The target is a bacterial DUF6036 domain-containing protein.

Target sequence: MRRPVDPAAVTRLLEALGRHARGPGGVYLTGGATALLLGWRGSTNDVDIKLDPEPDGVFEAIAALKNELDVNIELASPDLFIPELSDWRERSTFVGQFGPLRVFHYDLRAQALAKVARGADRDVSDVRAMLARGLVSREELRAAFESMRPRIIRFPRLDEARFADALARVCALEELT

Starting minibinder sequence: MREMSDEEIEEMLEKNRDRMDLFYEVYQQLSPAEKREFKREVRKLLPKAGGRSEEMLLQIFEAAIQRVRRAIAKERSQ

This is the structural model for those sequences.
């Protein structure tokens, strides 16, 4: 496993991706990279991204940049593991432009719901931090869950009742401050 | 660069299943038609790779899964 990633490493990676891009595209940060840049984590193990639309030159650069920058980069995002929300692009938050690349935080509702579905202690802690910071609301998460509920059957790894129960538990947690 | 056969692609997926974790499980749950689409996407990505190291093959598999999942989501939202 590579060294933990800090915010400066994420910025260096985005700058390098921008230099390698031969055309326009979108980069959506998710998971620990979002947590780092929005400030509730000090480090992460991976930088998880979605390319949409895929820029020319970036796929080819990733393998070399993993080693050059000592950063584990994965092409992973919430829509691989939970149903996609129809408005995820509108709800994604602009981070900046790096060369021809537009960089965003992937829809925070979807990021939180994917963490709820996984349900590890660290995932629950992340969702609590997002709620406490007002990055998402309990109402937004419930509404987003209900909108995806009919499509959960398409994801054999997901159990609808277990997912609903996990969301209810996270939403019932009291703020500690 | 010689194309990987369907059997070779499946063998490499199985060899790397623990490293792929959730991506491997996503692949296993694809329909036969979707698995064929995955293998087509793998073949499209191979020329971009410049080699077939295990790290590059895993990156190709990750990208191919993202491409297949996008196509599935788009079809179902129409």

All structures here are computed rather than measured, so read every effect on binding as a prediction.

What do L45F and E62Y do to the starting binder, our first template? L45, in helix 3, rests on target F59. E62, in helix 4, hydrogen-bonds to the backbone of target L75 and lies near the like-charged target E74.

Result: The pair is strongly disfavored by the calculation. No reliable binding pose emerges, so contacts cannot show which replacement is responsible.

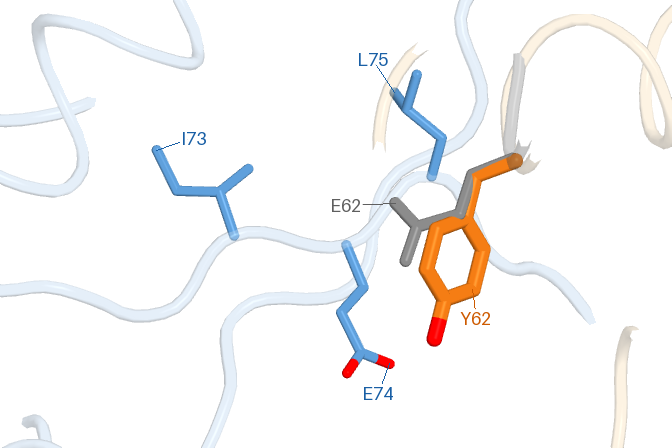
E62Y, overlaid on the template's pose, beside target I73, E74 and L75, with the old side chain gray, the new one orange and target residues blue. Here and below, any dashes link polar atoms that lie close in one sampled model; the discussion ignores those that don't recur across predictions.

What about Q29I with Q66F? Binder Q29, in helix 2, touches target P156. Q66, in helix 4, hydrogen-bonds to the backbone of target I49 and L75 and lies against K50 and L75.

Result: This design is predicted to bind much more weakly, and its placement is uncertain. Phenylalanine cannot make glutamine's hydrogen bonds, which may contribute.

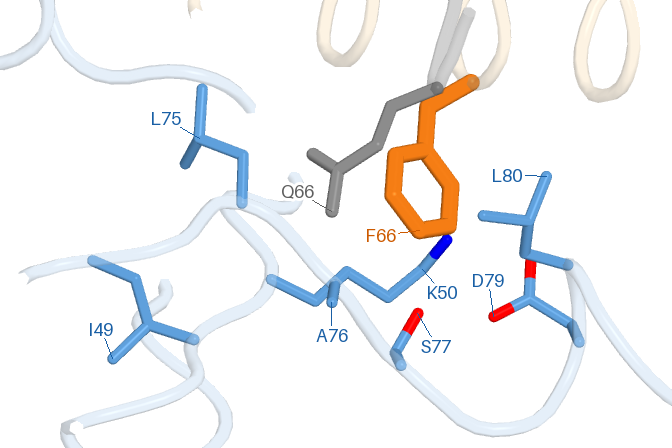
Q66F with target I49, K50, L75, S77 and L80.

How does Q59L fare? Binder Q59, in helix 4, hydrogen-bonds to the backbone of target F59 and A63 and packs against F59 and I62.

Result: It is predicted to be deleterious. The leucine touches target I62 and L75, but the hydrogen bonds and the contact with target F59 are gone. In this template, the new packing apparently does not repay those losses.

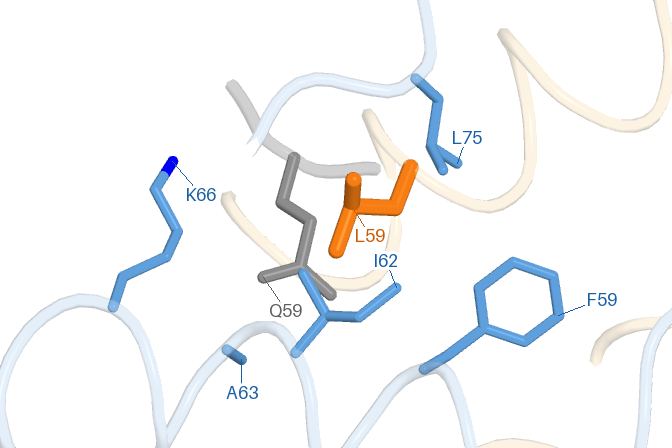
Q59L among target F59, I62, A63 and L75.

Does E37M matter? Binder E37 sits in helix 3 and has no lasting contact with the target.

Result: The calculation favors it, and this design becomes the template. The methionine makes no lasting contact either. Binder Q66 gains a hydrogen bond to the backbone of target L51, and binder R70 is no longer near the like-charged target K50, but how a distant replacement would cause this is unclear.

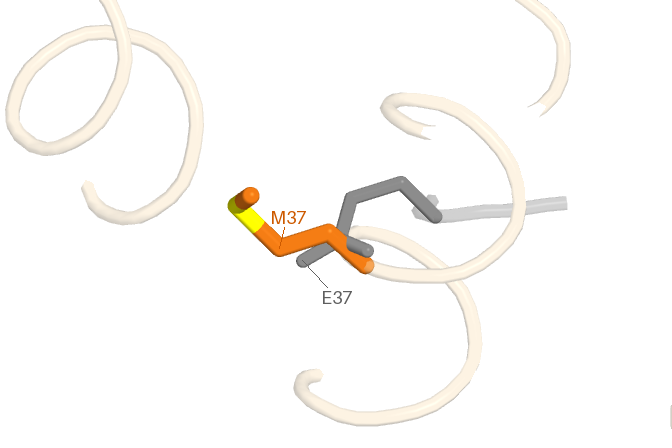
E37M, with no target residue close enough to be drawn.

What happens with L22I and E62Q? Binder L22, in helix 2, packs against target L80, F81 and R157. E62 touches target L75, bonds to its backbone and sits near target E74.

Result: The design is predicted to bind more tightly, and both replacements join the template. I22 keeps the same partners, while Q62 keeps the backbone bond without placing a negative charge near target E74. Relief of that repulsion is a plausible reason, though neither replacement is tested alone.

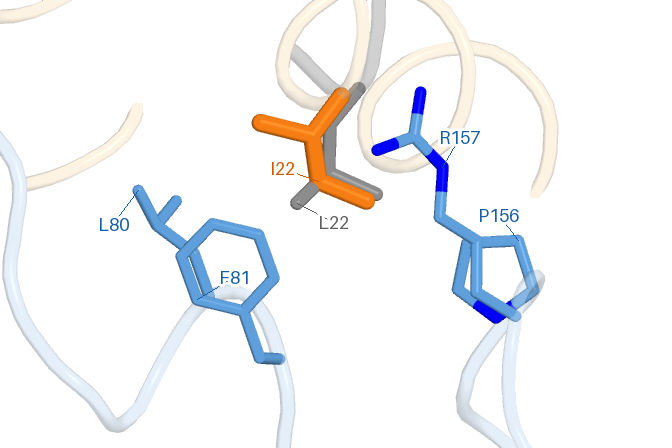
L22I against target L80, F81 and R157.

What is the effect of Q66Y? The binder's glutamine bonds to the backbone of target I49 and L75 and touches K50 and L75.

Result: It is predicted to be strongly deleterious. The tyrosine lies against target K50, L75, A76 and L80 and hydrogen-bonds to the backbone and side chain of S77. However, the glutamine's bonds vanish, as do the bond from binder Q62 to target L75 and the salt bridge from binder R70 to target E54. The ring may not fit this template without disturbing its neighbors.

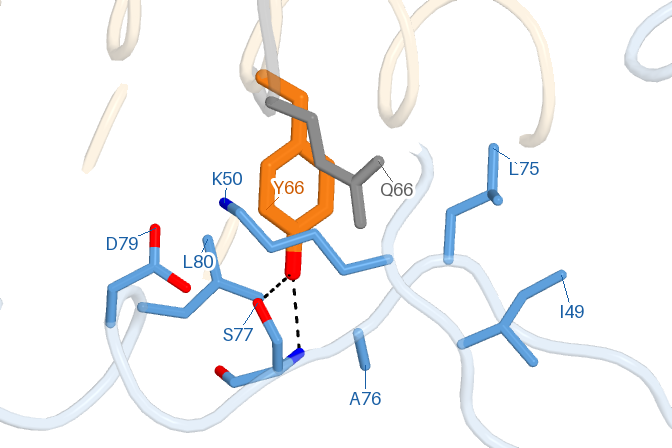
Q66Y with target K50, L75, A76, S77 and L80.

How do K48R and Q66F behave together? Binder K48, in helix 3, lies against target F59 and E60, while Q66 bonds to the backbone of target I49 and L75.

Result: Much weaker binding is predicted. R48 forms salt bridges with target E54 and E60, and F66 touches target A76, D79 and L80 without hydrogen bonding. Binder Q62 loses its backbone bond, and binder D21 and R67 lose salt bridges to target R157 and E54. These losses may outweigh the gains, but blame cannot be divided.

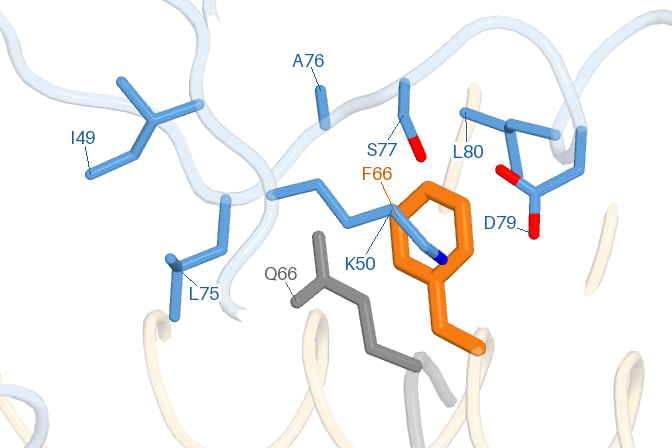
Q66F near target A76, D79 and L80.

What follows from I22L with A63V? Binder I22 contacts target L80, F81 and R157, and binder A63, in helix 4, contacts target F59.

Result: The calculation heavily disfavors this design and finds no dependable pose. Leucine at 22 was accommodated earlier, so suspicion leans toward valine, whose branching near the backbone suits helices poorly. It is not tested separately.

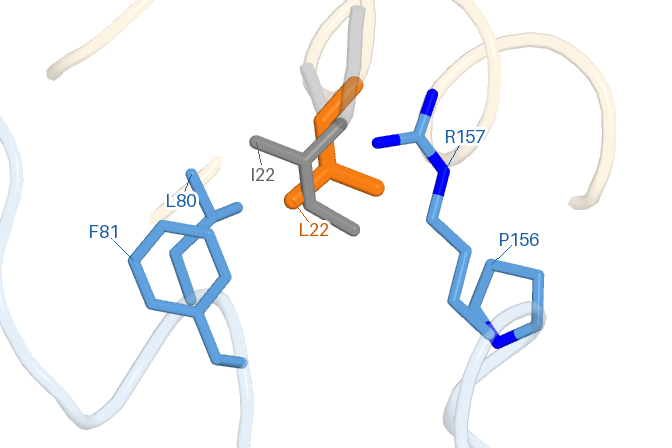
I22L beside target L80, F81 and R157.

What do Q66H and R70E change? Binder Q66 bonds to the backbone of target I49 and L75. R70, also in helix 4, bonds to the backbone of target L51 and forms a salt bridge with E54.

Result: The pair is predicted to be highly deleterious. H66 keeps the bond to target L75 and touches L80, but loses I49. E70 gives up both of arginine's interactions and, although it pairs with target R89, lies near target D52. A negative charge probably suits this acidic stretch poorly.

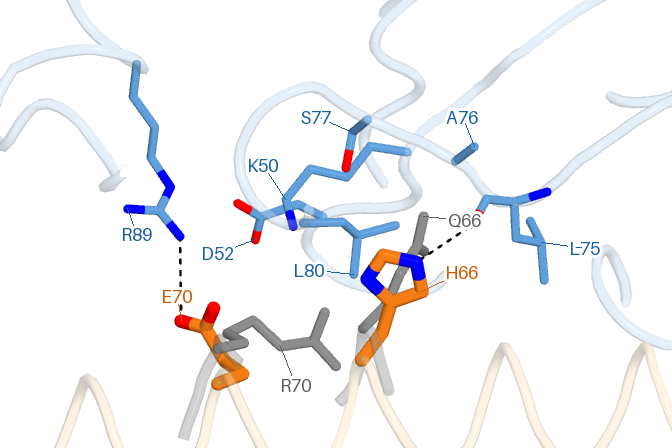
Q66H and R70E with target K50, D52, L75, L80 and R89.

Does E55D make a difference? Binder E55, in helix 4, forms a salt bridge with target K66.

Result: It is predicted to be neutral, and the template keeps E55. Aspartate preserves the salt bridge, suggesting that charge matters more here than length.

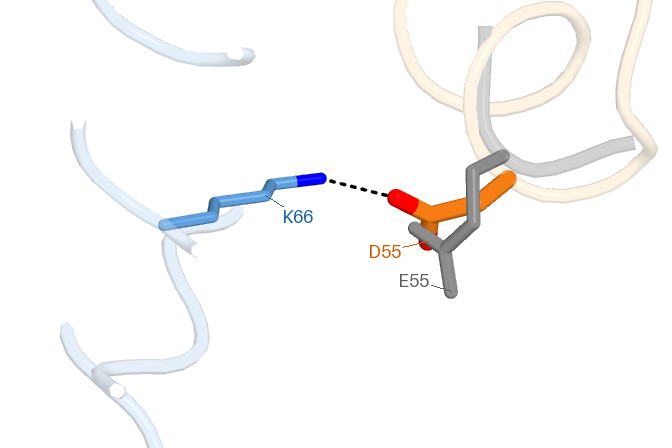
E55D next to target K66.

And R67E with R76K? In the binder's helix 4, R67 forms a salt bridge with target E54, and R76 lies near the like-charged target R154.

Result: This design is strongly disfavored by the calculation and has no trustworthy pose. Turning attraction to target E54 into repulsion seems a likelier cause than the charge-preserving R76K.

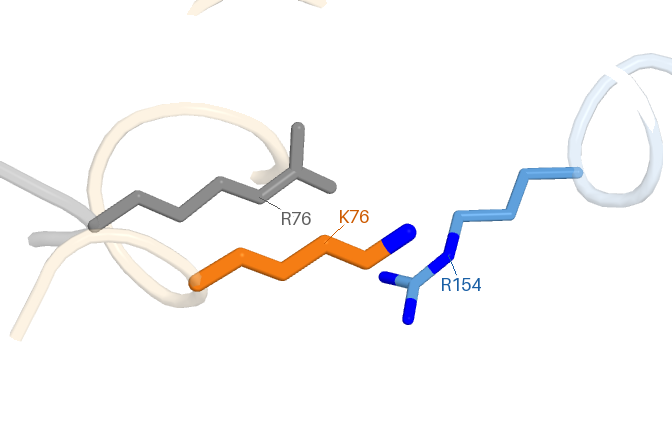
R76K with target R154.

How does K48R fare alongside Q66H? Binder K48 touches target F59 and E60, and Q66 bonds to the backbone of target I49 and L75.

Result: The design is predicted to bind far more weakly. R48 pairs with target E54 and E60 but leaves F59, and H66 again bonds to target L75 but not I49. Either loss could contribute.

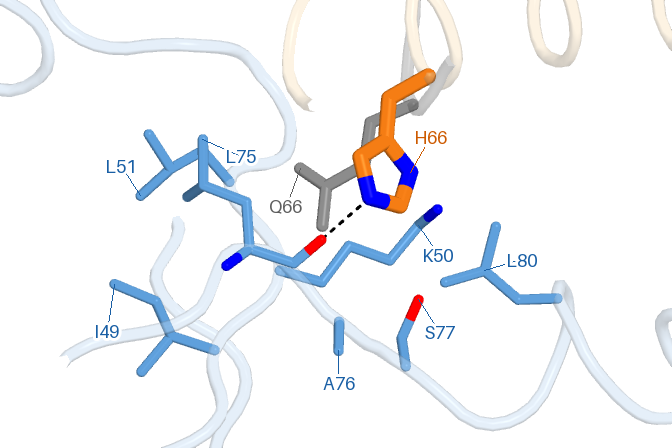
Q66H among target I49, K50, L75 and L80.

What happens when Q59L and Q66Y are combined? In this template, binder Q59 bonds to the backbone of target F59 and touches F59 and I62. Q66 bonds to the backbone of target I49 and L75.

Result: The combination is predicted to be beneficial and becomes the template, although each replacement was disfavored alone (Q59L in an earlier template). L59 now packs against target F59, I62, A63 and L75. Y66 makes the same contacts as before, including its bonds to target S77, but this time binder Q62 and R70 keep their partners. Binder A49 also reaches target F59. Perhaps the leucine lets helix 4 settle in a position that accommodates the tyrosine.

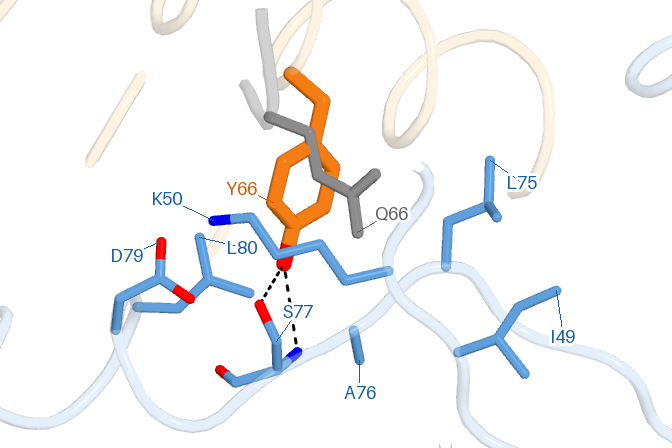
Q66Y beside target K50, L75, A76, S77 and L80.

What do K48R and A63L bring? Binder K48 now has a salt bridge to target E60 as well as packing against F59 and E60. Binder A63 touches target F59.

Result: The calculation disfavors the pair. R48 keeps lysine's contacts, and L63 extends to target E54 and L75. Binder R70 loses its salt bridge to target E54, and binder M56 leaves target K66, which may explain the decline.

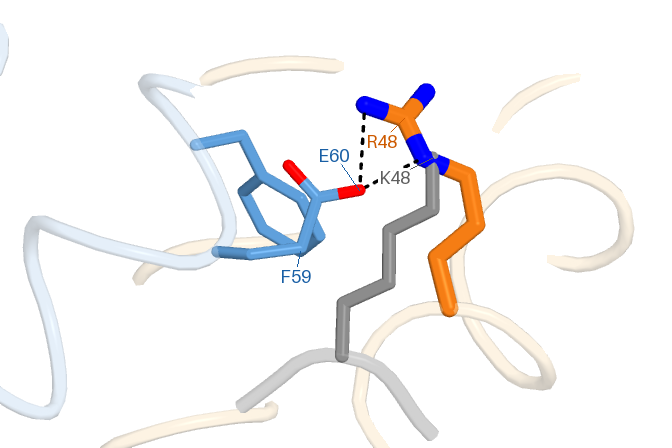
K48R against target F59 and E60.

What if A63L accompanies F23H? Binder F23, in helix 2, rests on target A76 and L80, and binder A63 on target F59.

Result: The design is predicted to be neutral and is not kept. H23 retains phenylalanine's partners and adds a bond to the backbone of target L75, while L63 again reaches target E54 and L75. Binder M56 and Q62 lose packing contacts, so gains and losses may cancel.

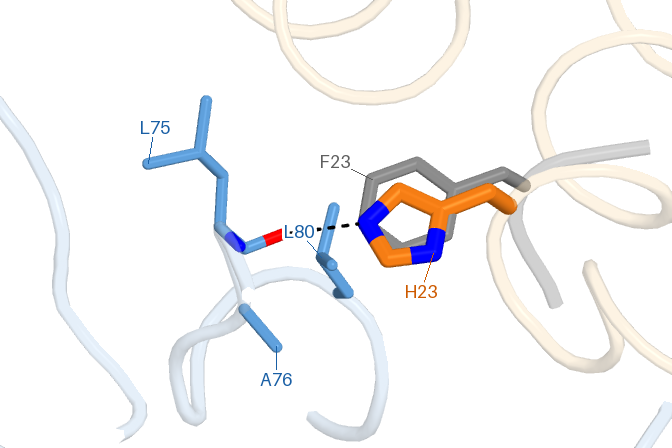
F23H with target L75, A76 and L80.

What does K48R do by itself? The binder's lysine lies against target F59 and pairs with E60.

Result: It is predicted to be strongly deleterious. Arginine keeps those contacts and adds a salt bridge to target E54, while binder M56 and Q62 stop packing against target K66 and L75. The contacts hardly explain so large a drop, but every design containing R48 is disfavored.

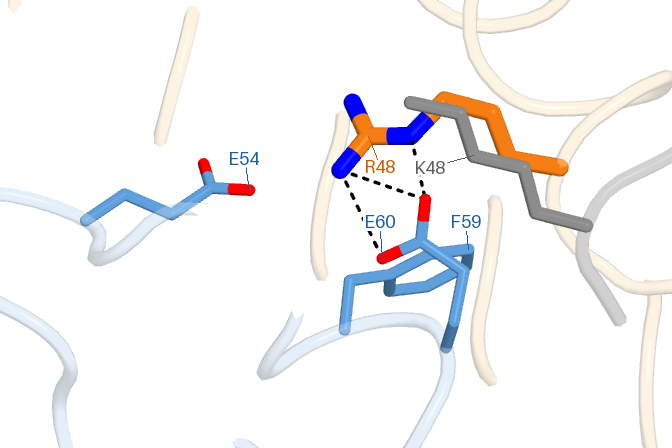
K48R with target E54, F59 and E60.

How do F23R and Q29R fare? Binder F23 packs against target A76 and L80, while Q29 only grazes target R154 and P156.

Result: Predicted binding is essentially unchanged, so the template stays. R23 touches target L80 and bonds to the backbone of L75, possibly offsetting its lost contact with A76. R29 rests on target P156.

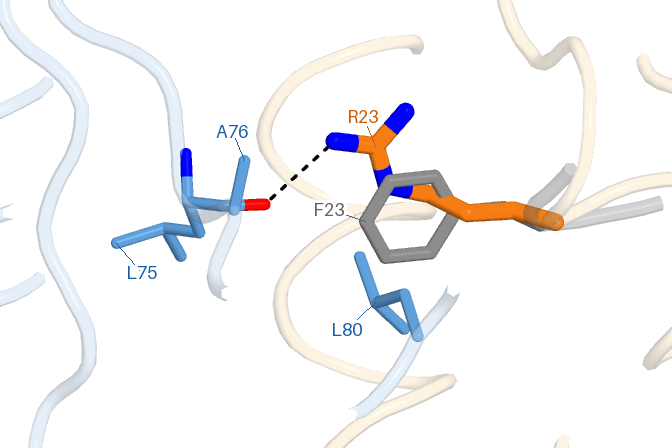
F23R near target L75, A76 and L80.

The best design carries L22I, E37M, Q59L, E62Q and Q66Y. It is predicted to bind much more tightly than the starting binder, with a confidently modeled interface.

Final sequence: MREMSDEEIEEMLEKNRDRMDIFYEVYQQLSPAEKRMFKREVRKLLPKAGGRSEEMLLLIFQAAIYRVRRAIAKERSQ

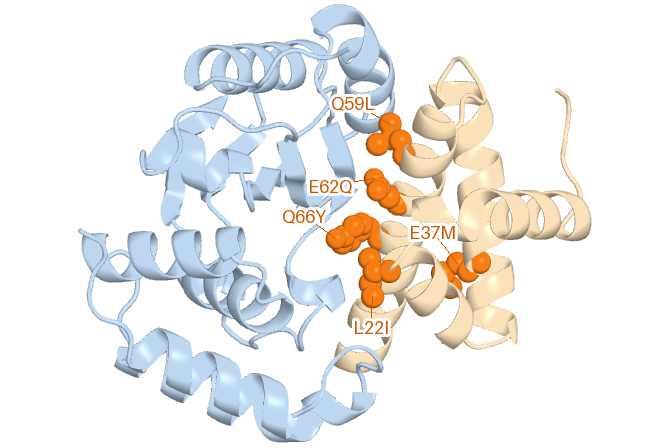
The final complex, with the target pale blue, the binder pale orange and side chains that differ from the start shown as orange spheres.

What does this target want from a binder? The predictions favor nonpolar packing on two patches. Binder L45, A49, L59 and A63 surround target F59, while binder I22, F23 and Y66 cover the region around target L80. Leucine at 59 and tyrosine at 66 are favored as a pair, with the tyrosine hydrogen-bonding to target S77. Position 62 appears best served by an uncharged side chain that bonds to the backbone of target L75. M37 is favored for reasons the contacts leave open.

Around these patches, the predictions favor complementary charges: binder K48 for target E60, R67 and R70 for target E54, R69 for target D79, D21 and E25 for target R157, and either acidic residue at 55 for target K66. Binder positions 23 and 29 appear tolerant of the polar replacements tried with a partner.

The calculations argue against arginine at 48 and against making only one of Q59L and Q66Y. They also disfavor designs with phenylalanine or histidine at 66, glutamate at 67 or 70, valine at 63, or L45F with E62Y, though these were tested only in pairs. Extra contacts alone do not ensure better predicted binding, so check what the neighboring residues lose.